# Nanobody mutations against an SRPBCC family protein

The target is an SRPBCC family protein from the Terrabacteria group.

Target sequence: MAAIRESIEIERRPEDVFAYLDALARHGEWQQSIVSVQVAGDTPTKVGTRATETRRVGGRQQAVTYEITEHNPPRSFAFRGIDGPIRPVGRGTVEPLGDGSRSRLTLELDFEGHGIGKLLRPMVVRQARKQVPQDHQRLKQRLESGAA

Starting nanobody, numbered sequentially along the chain: EVQLVESGGGVVQPGGSLRLSCAASGFTFSGYVMHWVRQAPGKGPEWVSSISASGSETLYADSVKGRFTISRDNSKNTLYLQMNSLRPEDTALYYCARTIVSWSGPTFISIEIDYSSQGTLVTVSS

In silico complex, binder last:
């Protein structure tokens, strides 16, 4: 059971929604703390693709790496963190709504704690529950405005 | 205003015991992982111990395992460190601290230990 399950409806086709999410290097357009994203290799996203995100939080830059564990365009993707004391495990699905001109994006998200991270999971889950809907509202705005 | 106020430090002979307390106010204490950190004269900060928000899980630095016990009483908003079999190397200023968790996205959580207190001095000498 995922600690977080959050859904949002987006007035764009599943293919458009998925393609935007699949553009890992563009995640800074809707996630404000991202400074840079480095995607390993030159190939399109697939299972095993790794990305390293550098983020500025509290005046410091920190880098984390995650790996794509499921990739079924335009319907689903999954990822897991591979470093650090708190490692996300997430799965997103994009479902068509109506005549397929709209989508429902659902994120299921949990965190694995390593070392001190084992003690921190409840705090992380609480923060994620507050913030994931806000991130998804920004994502929705980007996609619906045509800027994506 | 977040406040952490340590007490219980003092001068003790090697082999002795002390119990440190940290009184917390200005935040929901029971929602936070808490730590003891120490700083010996002329050295940088050293992590000593951590305890989960509920108190059910603890971690210790190898240098203090078996001698120190971290605990908390969430009904009194108080963190404790029972220090037994004290050694001269334990001489330090002891701080309590809380973890700050900052969300920056589904792939990244920033974790920061917040030192907002003056600490309590423990001196172990004969």
């Amino acid at each position: 059971m995922a600690a977080i399950r959050e859904s949002i409806e987006i007035e764009r086709r599943p293919e458009d929604v998925f393609a935007y999410l699949d553009a890992l290097a563009r995640h800074g357009e809707w996630q404000q703390s991202i400074v840079s994203v480095q995607v390993a290799g030159d190939t399109p996203t697939k299972v095993g693709t790794r990305a390293t995100e550098t983020r500025r939080v509290g005046g410091r830059q920190q880098a984390v790496t995650y790996e794509i564990t499921e990739h079924n365009p335009p319907r689903s993707f999954a990822f897991r963190g591979i470093d650090g004391p708190i490692r996300p495990v997430g799965r997103g699905t994009v479902e068509p709504l109506g005549d397929g001109s709209r989508s429902r994006l659902t994120l299921e998200l949990d965190f694995e704690g390593h070392g001190i991270g084992k003690l921190l999971r409840p705090m992380v889950v609480r923060q994620a529950r507050k913030q994931v809907p806000q991130d998804h509202q920004r994502l929705k705005q980007r996609l619906e405005s045509g800027a994506a | 205003e977040v406040q952490l106020v340590e007490s219980g430090g003092g001068v003790v002979q090697p082999g002795g015991s002390l119990r440190l307390s940290c009184a917390a106010s200005g935040f929901t204490f029971s929602g936070y992982v808490m730590h003891w950190v120490r700083q010996a004269p002329g050295k940088g900060p050293e992590w000593v111990s951590s305890i989960s928000a509920s108190g059910s899980e603890t971690l210790y630095a190898d240098s203090v395992k078996g001698r120190f016990t971290i605990s908390r009483d969430n009904s009194k908003n108080t963190l404790y460190l029972q220090m037994n079999s004290l050694r001269p190397e334990d001489t330090a200023l002891y701080y309590c601290a809380r973890t700050i968790v900052s969300w920056s996205g589904p792939t990244f959580i920033s974790i920061e230990i917040d030192y907002s207190s003056q600490g309590t001095l423990v001196t172990v000498s004969s």

Every structure here, and every gain, loss or lack of change, is computed rather than measured.

## 1. Ser104→Trp and Gly105→His

The nanobody carrying Ser104→Trp and Gly105→His is predicted to bind more weakly than the starting design. Neither version can be placed reliably on the target, so contacts cannot explain the difference. The start remains the incumbent, the best design so far and the parent of the next mutant.

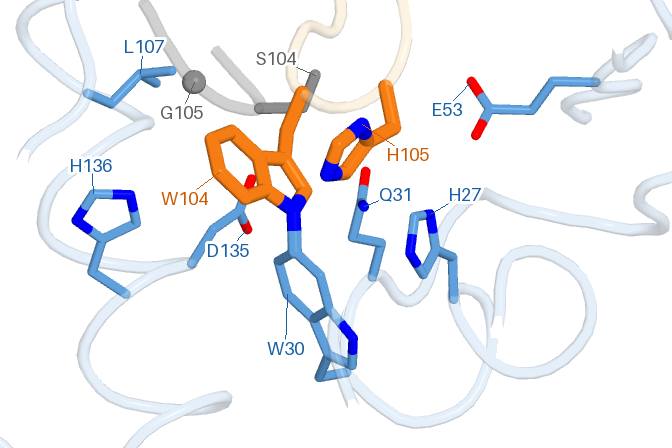
Ser104→Trp and Gly105→His near target Trp30, Gln31 and Asp135, with the old binder overlaid on the new pose (old side chains gray, new ones orange, target residues blue). Only one of the repeated predictions is pictured each time, with dashes for its possible hydrogen bonds; some don't hold up in repeat predictions, and the text doesn't count them.

## 2. Tyr32→Asn

With Tyr32→Asn, the modelled interaction gets much stronger. The binder now adopts a well-defined pose, with Asn32 against Met123 on a target helix. Perhaps the small amide fits where an aromatic ring does not, though there is no trustworthy earlier pose for comparison. This mutant becomes the incumbent.

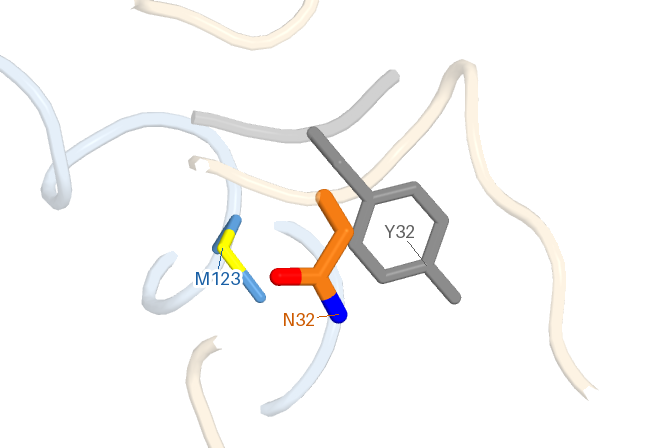
Tyr32→Asn beside target Met123.

## 3. Thr107→Pro and Phe108→Tyr

Together, Thr107→Pro and Phe108→Tyr are predicted to be deleterious. Proline keeps threonine's packing against target Tyr66 and Phe79 and adds Pro88, but lacks a hydroxyl and loses the hydrogen bond to target Glu53. Binder Tyr108 trades target Gln62 for Tyr66, and binder Ser110 loses its bond to Gln62. These losses may outweigh a new backbone bond from binder Pro106 to target Gln31.

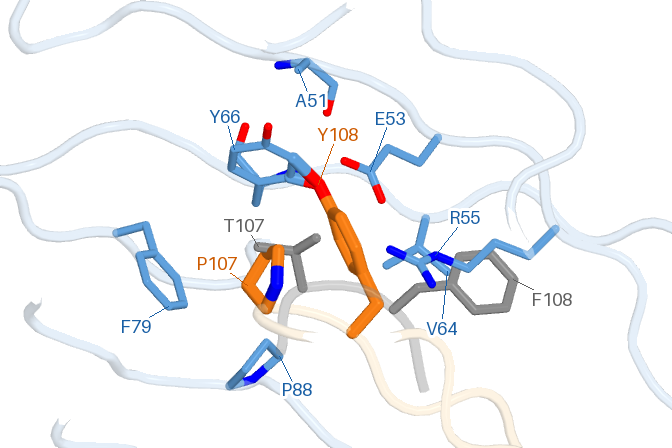
Thr107→Pro and Phe108→Tyr among target Glu53, Arg55, Tyr66 and Phe79.

## 4. Gly31→Glu and Ser104→Leu

The mutant combining Gly31→Glu and Ser104→Leu is predicted to bind more tightly. Where glycine makes a backbone hydrogen bond to target Arg126, Glu31 lies against the arginine and forms a salt bridge. Leu104 gives up serine's bond to target Gln32 but stays against target Arg55, now bonding to it through the binder backbone. Charge pairing or added nonpolar surface could explain the gain, and both mutations are carried forward.

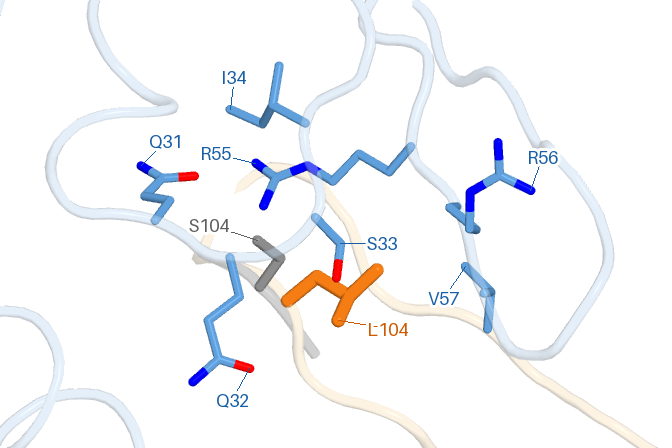
Ser104→Leu near target Gln32, Arg55 and Val57.

## 5. Glu57→Ser and Trp103→Val

Pairing Glu57→Ser with Trp103→Val is predicted to be beneficial. Binder Ser57 largely withdraws from target Leu119. Tryptophan reaches target Leu109, Phe111 and Val132 and hydrogen-bonds to Asp135, whereas valine sits against the target helix at Val124, Gln127 and Ala128. The backbones of binder Val101 and Val103 both gain hydrogen bonds to Gln127, suggesting that a smaller side chain lets the loop settle along the helix. Both mutations join the incumbent, their separate contributions unknown.

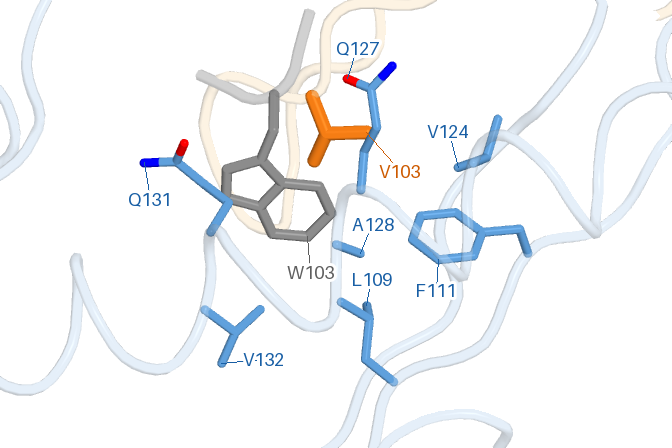
Trp103→Val with target Phe111, Val124, Gln127 and Ala128.

## 6. Val33→Ile and Gly105→Asp

Val33→Ile with Gly105→Asp makes the modelled interaction much weaker, and the pose becomes uncertain. In the incumbent, Val33 already rests against target Leu119, Leu120 and Met123, while Gly105 skims target Arg55 and Asp135. Isoleucine may crowd the helix, or aspartate may bring bulk and charge where the loop has little room.

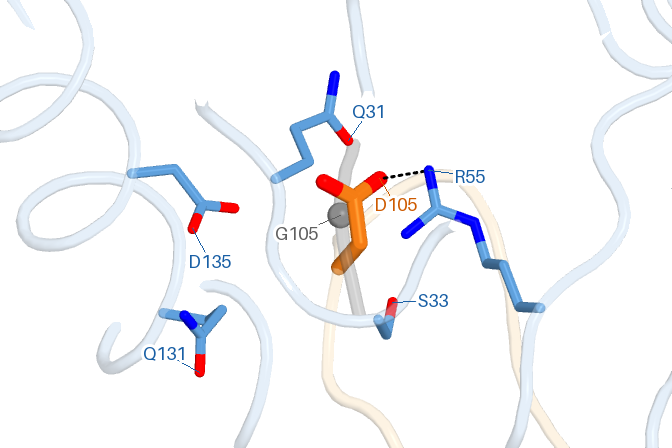
Gly105→Asp near target Gln31, Arg55 and Asp135.

## 7. Pro106→Thr and Ile109→Leu

The combination of Pro106→Thr and Ile109→Leu is predicted to be strongly deleterious, leaving no dependable pose. Binder Pro106 makes only glancing contacts, so its value may lie in restraining the loop. Binder Ile109 meets a hydrophobic cluster of target Ile86, Pro88, Phe111 and Val124, which leucine's different branching might fit poorly.

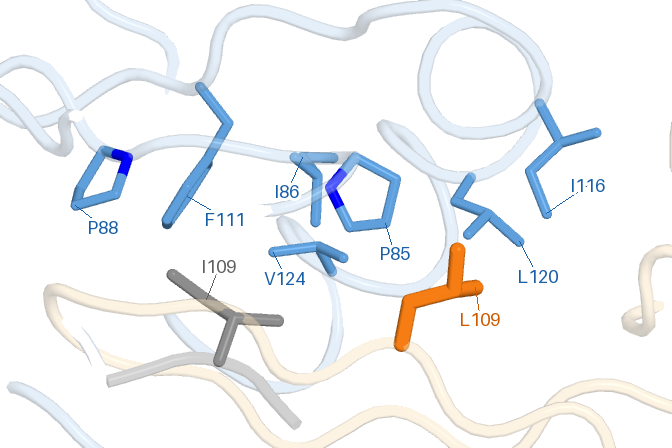
Ile109→Leu, overlaid on the earlier design's pose, near target Ile86, Pro88, Phe111 and Val124.

## 8. Ile109→Val

On its own, Ile109→Val is predicted to be roughly neutral. Valine loses contact with target Pro88 but keeps Ile86, Phe111 and Val124. Both side chains are hydrophobic and branch at the beta carbon, which may matter more here than reach. The incumbent keeps isoleucine.

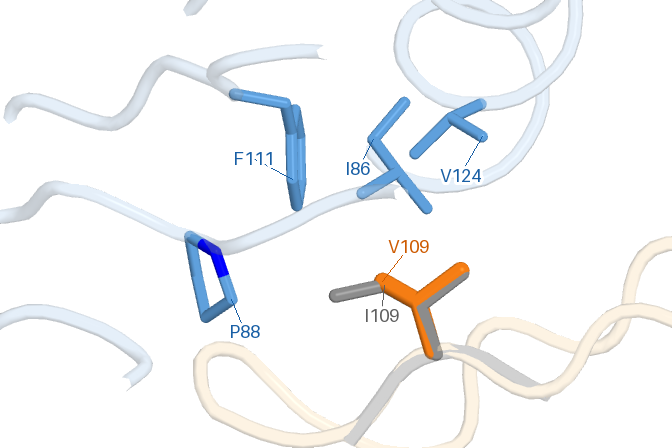
Ile109→Val among target Ile86, Pro88, Phe111 and Val124.

## 9. Val103→Tyr and Gly105→Thr

With Val103→Tyr and Gly105→Thr, the nanobody is predicted to bind more weakly. Tyrosine extends to target Leu109 and Phe111 but forfeits the backbone bond to Gln127, while threonine makes little contact. Binder Leu104 also lets go of target Arg55, and binder Thr107 loses its bond to target Glu53. The added bulk seems to pull the loop from its polar anchors.

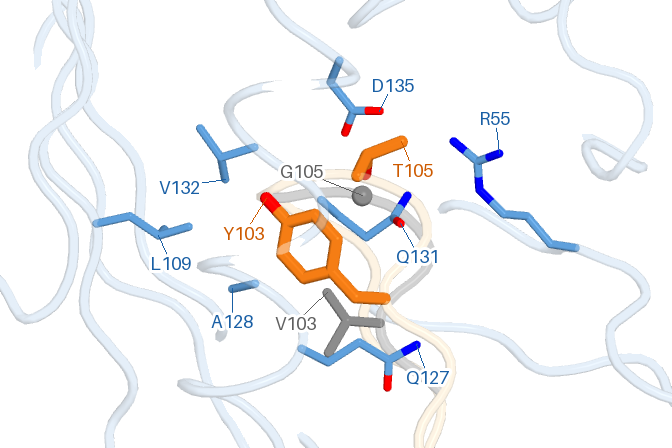
Val103→Tyr and Gly105→Thr near target Arg55, Leu109 and Gln127.

## 10. Val33→Ala and Ile111→Phe

The modelled interaction gets weaker with Val33→Ala and Ile111→Phe. Alanine scarcely reaches target Leu119, Leu120 and Met123, which valine covers. Phenylalanine keeps target Leu120 but exchanges Ile86 for Pro85 and Ile116. Either mutation could loosen the hydrophobic fit, even though both new residues are nonpolar.

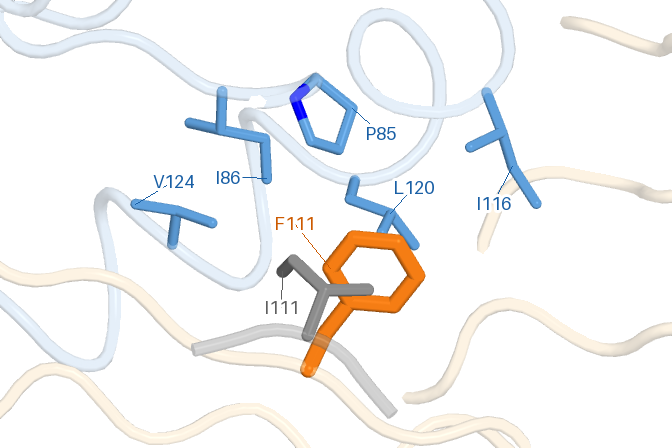
Ile111→Phe beside target Pro85, Ile86, Ile116 and Leu120.

## 11. Ile51→Trp and Val103→Ser

Ile51→Trp plus Val103→Ser gives a mutant predicted to bind far more weakly, with no reliable placement. Serine puts a polar group where valine meets target Val124 and Ala128. Binder Ile51 only grazes target Leu119, so tryptophan there may instead disturb the nanobody's own packing.

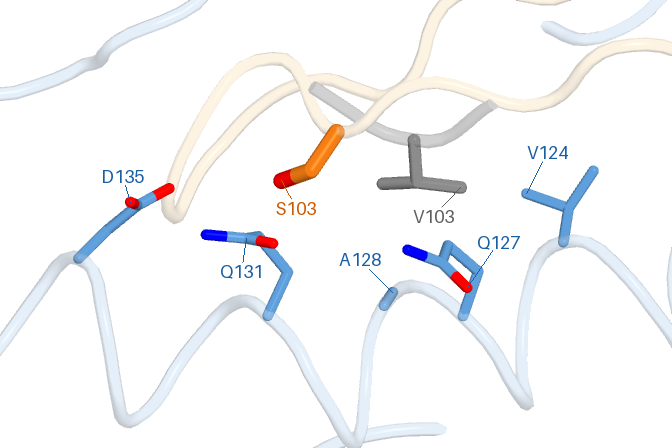
Val103→Ser near target Val124, Gln127 and Ala128.

## 12. Thr99→Val

The single mutation Thr99→Val is predicted to be strongly deleterious. Threonine lies against target Leu120 and Met123, a surface that might seem to suit valine, yet the mutant has no well-defined pose. The swap merely replaces a hydroxyl with a methyl. That hydroxyl may support the binder's loop conformation, but the target contacts do not explain the result.

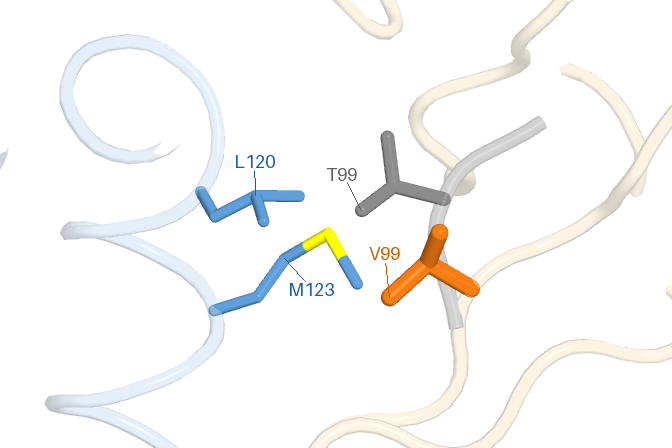
Thr99→Val beside target Leu120 and Met123.

## 13. Glu31→Leu and Gly105→Leu

After Glu31→Leu and Gly105→Leu, the modelled interaction is much weaker. Leu31 touches and hydrogen-bonds to target Arg126 but cannot pair with its charge. Leu105 gains packing against target Val132 and Asp135, plus backbone bonds to Gln31, Arg55 and Asp135. Meanwhile, binder Val101 and Val103 lose their bonds to target Gln127. New contacts at a mutated site apparently need not repay losses elsewhere.

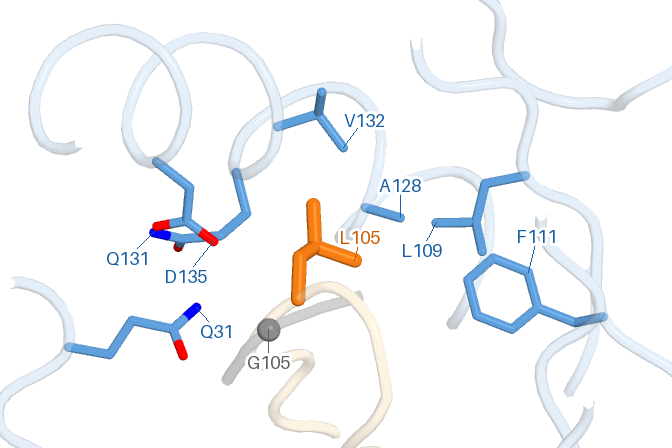
Gly105→Leu near target Gln31, Val132 and Asp135.

## 14. Thr99→Leu

The Thr99→Leu mutant is predicted to bind far more weakly. Leucine keeps target Leu120 but meets Ile116 instead of Met123. Binder Val33 also loses Met123, and binder Glu31 leaves target Arg126, while contacts form at target Pro85 and Gln62. Bulk may shift the binder, but valine fares badly too, so the missing hydroxyl is the more plausible shared cause.

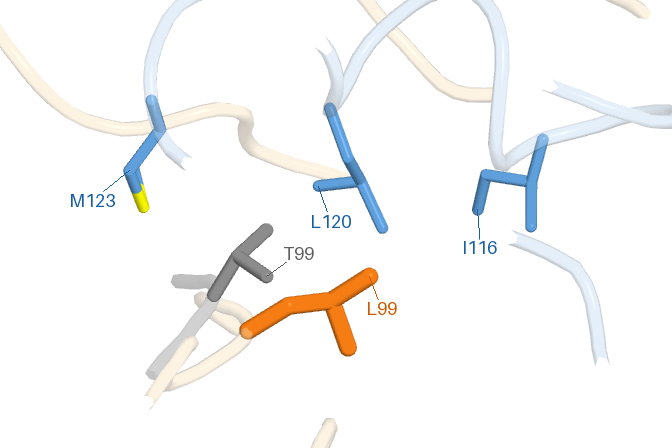
Thr99→Leu with target Ile116, Leu120 and Met123.

## 15. Ser50→Glu and Leu59→Pro

Introducing Ser50→Glu and Leu59→Pro is predicted to be highly deleterious, and the binder's position becomes unclear. In the incumbent, Leu59 leans on target Ile116 and Leu119, with Ser50 just brushing them. Glutamate would put a charge beside this hydrophobic patch, while proline could remove packing and distort the binder's strand.

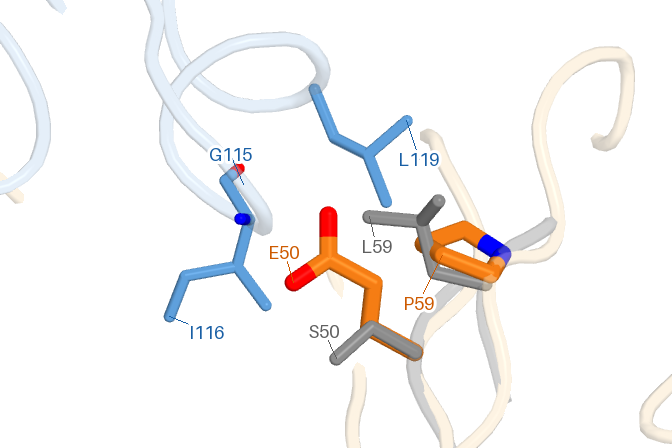
Ser50→Glu and Leu59→Pro, overlaid on the earlier design's pose, near target Gly115, Ile116 and Leu119.

## 16. Ser50→Gly

Ser50→Gly leaves the modelled interaction about the same. Like serine, glycine has only marginal contact with target Leu119. Binder Leu59 loses target Ile116, while binder Ile111 gains target Pro85. The serine side chain appears to contribute little, though it stays in the incumbent.

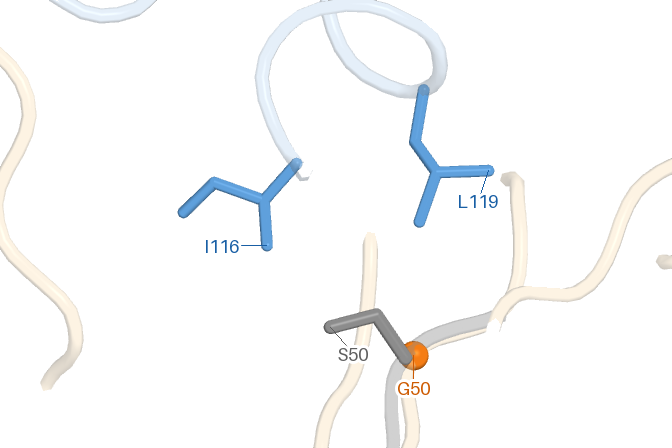
Ser50→Gly near target Ile116 and Leu119.

## 17. Gly105→Val and Ile109→Tyr

A nanobody with Gly105→Val and Ile109→Tyr is predicted to bind much more weakly and cannot be positioned with confidence. Tyrosine may be too large for isoleucine's place among target Ile86, Pro88, Phe111 and Val124. Valine could also deny the loop backbone angles available to glycine.

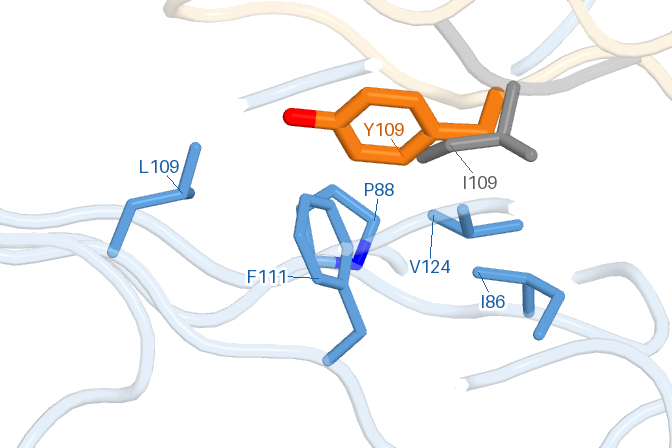
Ile109→Tyr among target Ile86, Pro88, Phe111 and Val124.

## 18. Asn32→Gly and Ile111→Leu

Asn32→Gly together with Ile111→Leu is predicted to be deleterious. Binder residue 32 only grazes target Met123 in both incumbent and mutant, and leucine keeps target Ile86 and Leu120 while adding Pro85. The cost may be indirect: binder Glu31 loses target Arg126, and binder Thr99 loses target Met123.

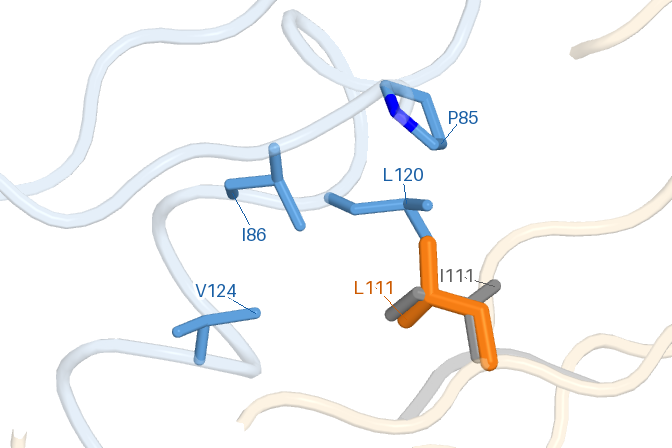
Ile111→Leu beside target Pro85, Ile86 and Leu120.

## What this target wants from a binder

The best design overall is mutant 5, which carries Gly31→Glu, Tyr32→Asn, Glu57→Ser, Trp103→Val and Ser104→Leu. Its interface is modelled with confidence, and it is predicted to bind far more tightly than the start.

Final sequence: EVQLVESGGGVVQPGGSLRLSCAASGFTFSENVMHWVRQAPGKGPEWVSSISASGSSTLYADSVKGRFTISRDNSKNTLYLQMNSLRPEDTALYYCARTIVSVLGPTFISIEIDYSSQGTLVTVSS

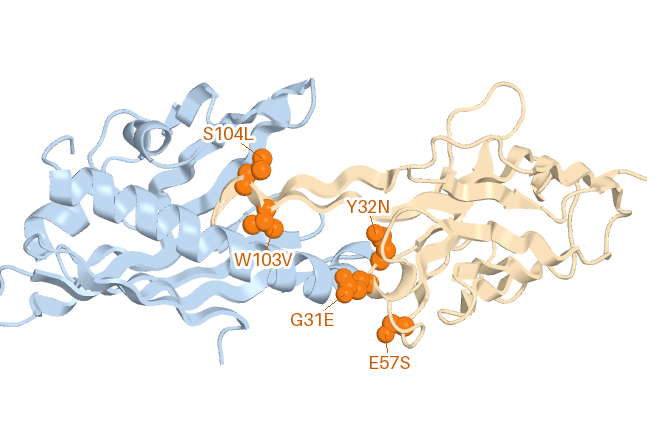
The final complex, with the target pale blue, the binder pale orange and side chains that differ from the start as orange spheres.

The predictions favor hydrophobic cover for the target's helical Ile116, Leu119, Leu120, Met123 and Val124, supplied by binder Val33, Trp47, Leu59, Val101 and Val103. Binder Ile109 and Ile111 extend this to target Ile86, with valine about as good at 109. On the target's strands, binder Phe108 provides a broad aromatic contact and Leu104 lies against Arg55 and Val57.

The favored design also keeps polar anchors: backbone bonds from binder residues 101 and 103 to target Gln127 and from 104 to Arg55, and bonds from binder Thr107 and Ser110 to target Glu53 and Gln62, respectively. Binder Glu31 offers an opposite charge to target Arg126.

The clearest predicted preferences, isolated by single mutations, are asparagine over tyrosine at binder position 32 and threonine over valine or leucine at 99. More tentatively, because the evidence comes from paired mutations, the predictions favor keeping Gly105 and Pro106, and avoiding aromatic bulk at 103, 109 and 111, charge at 50, and proline at 59 or 107.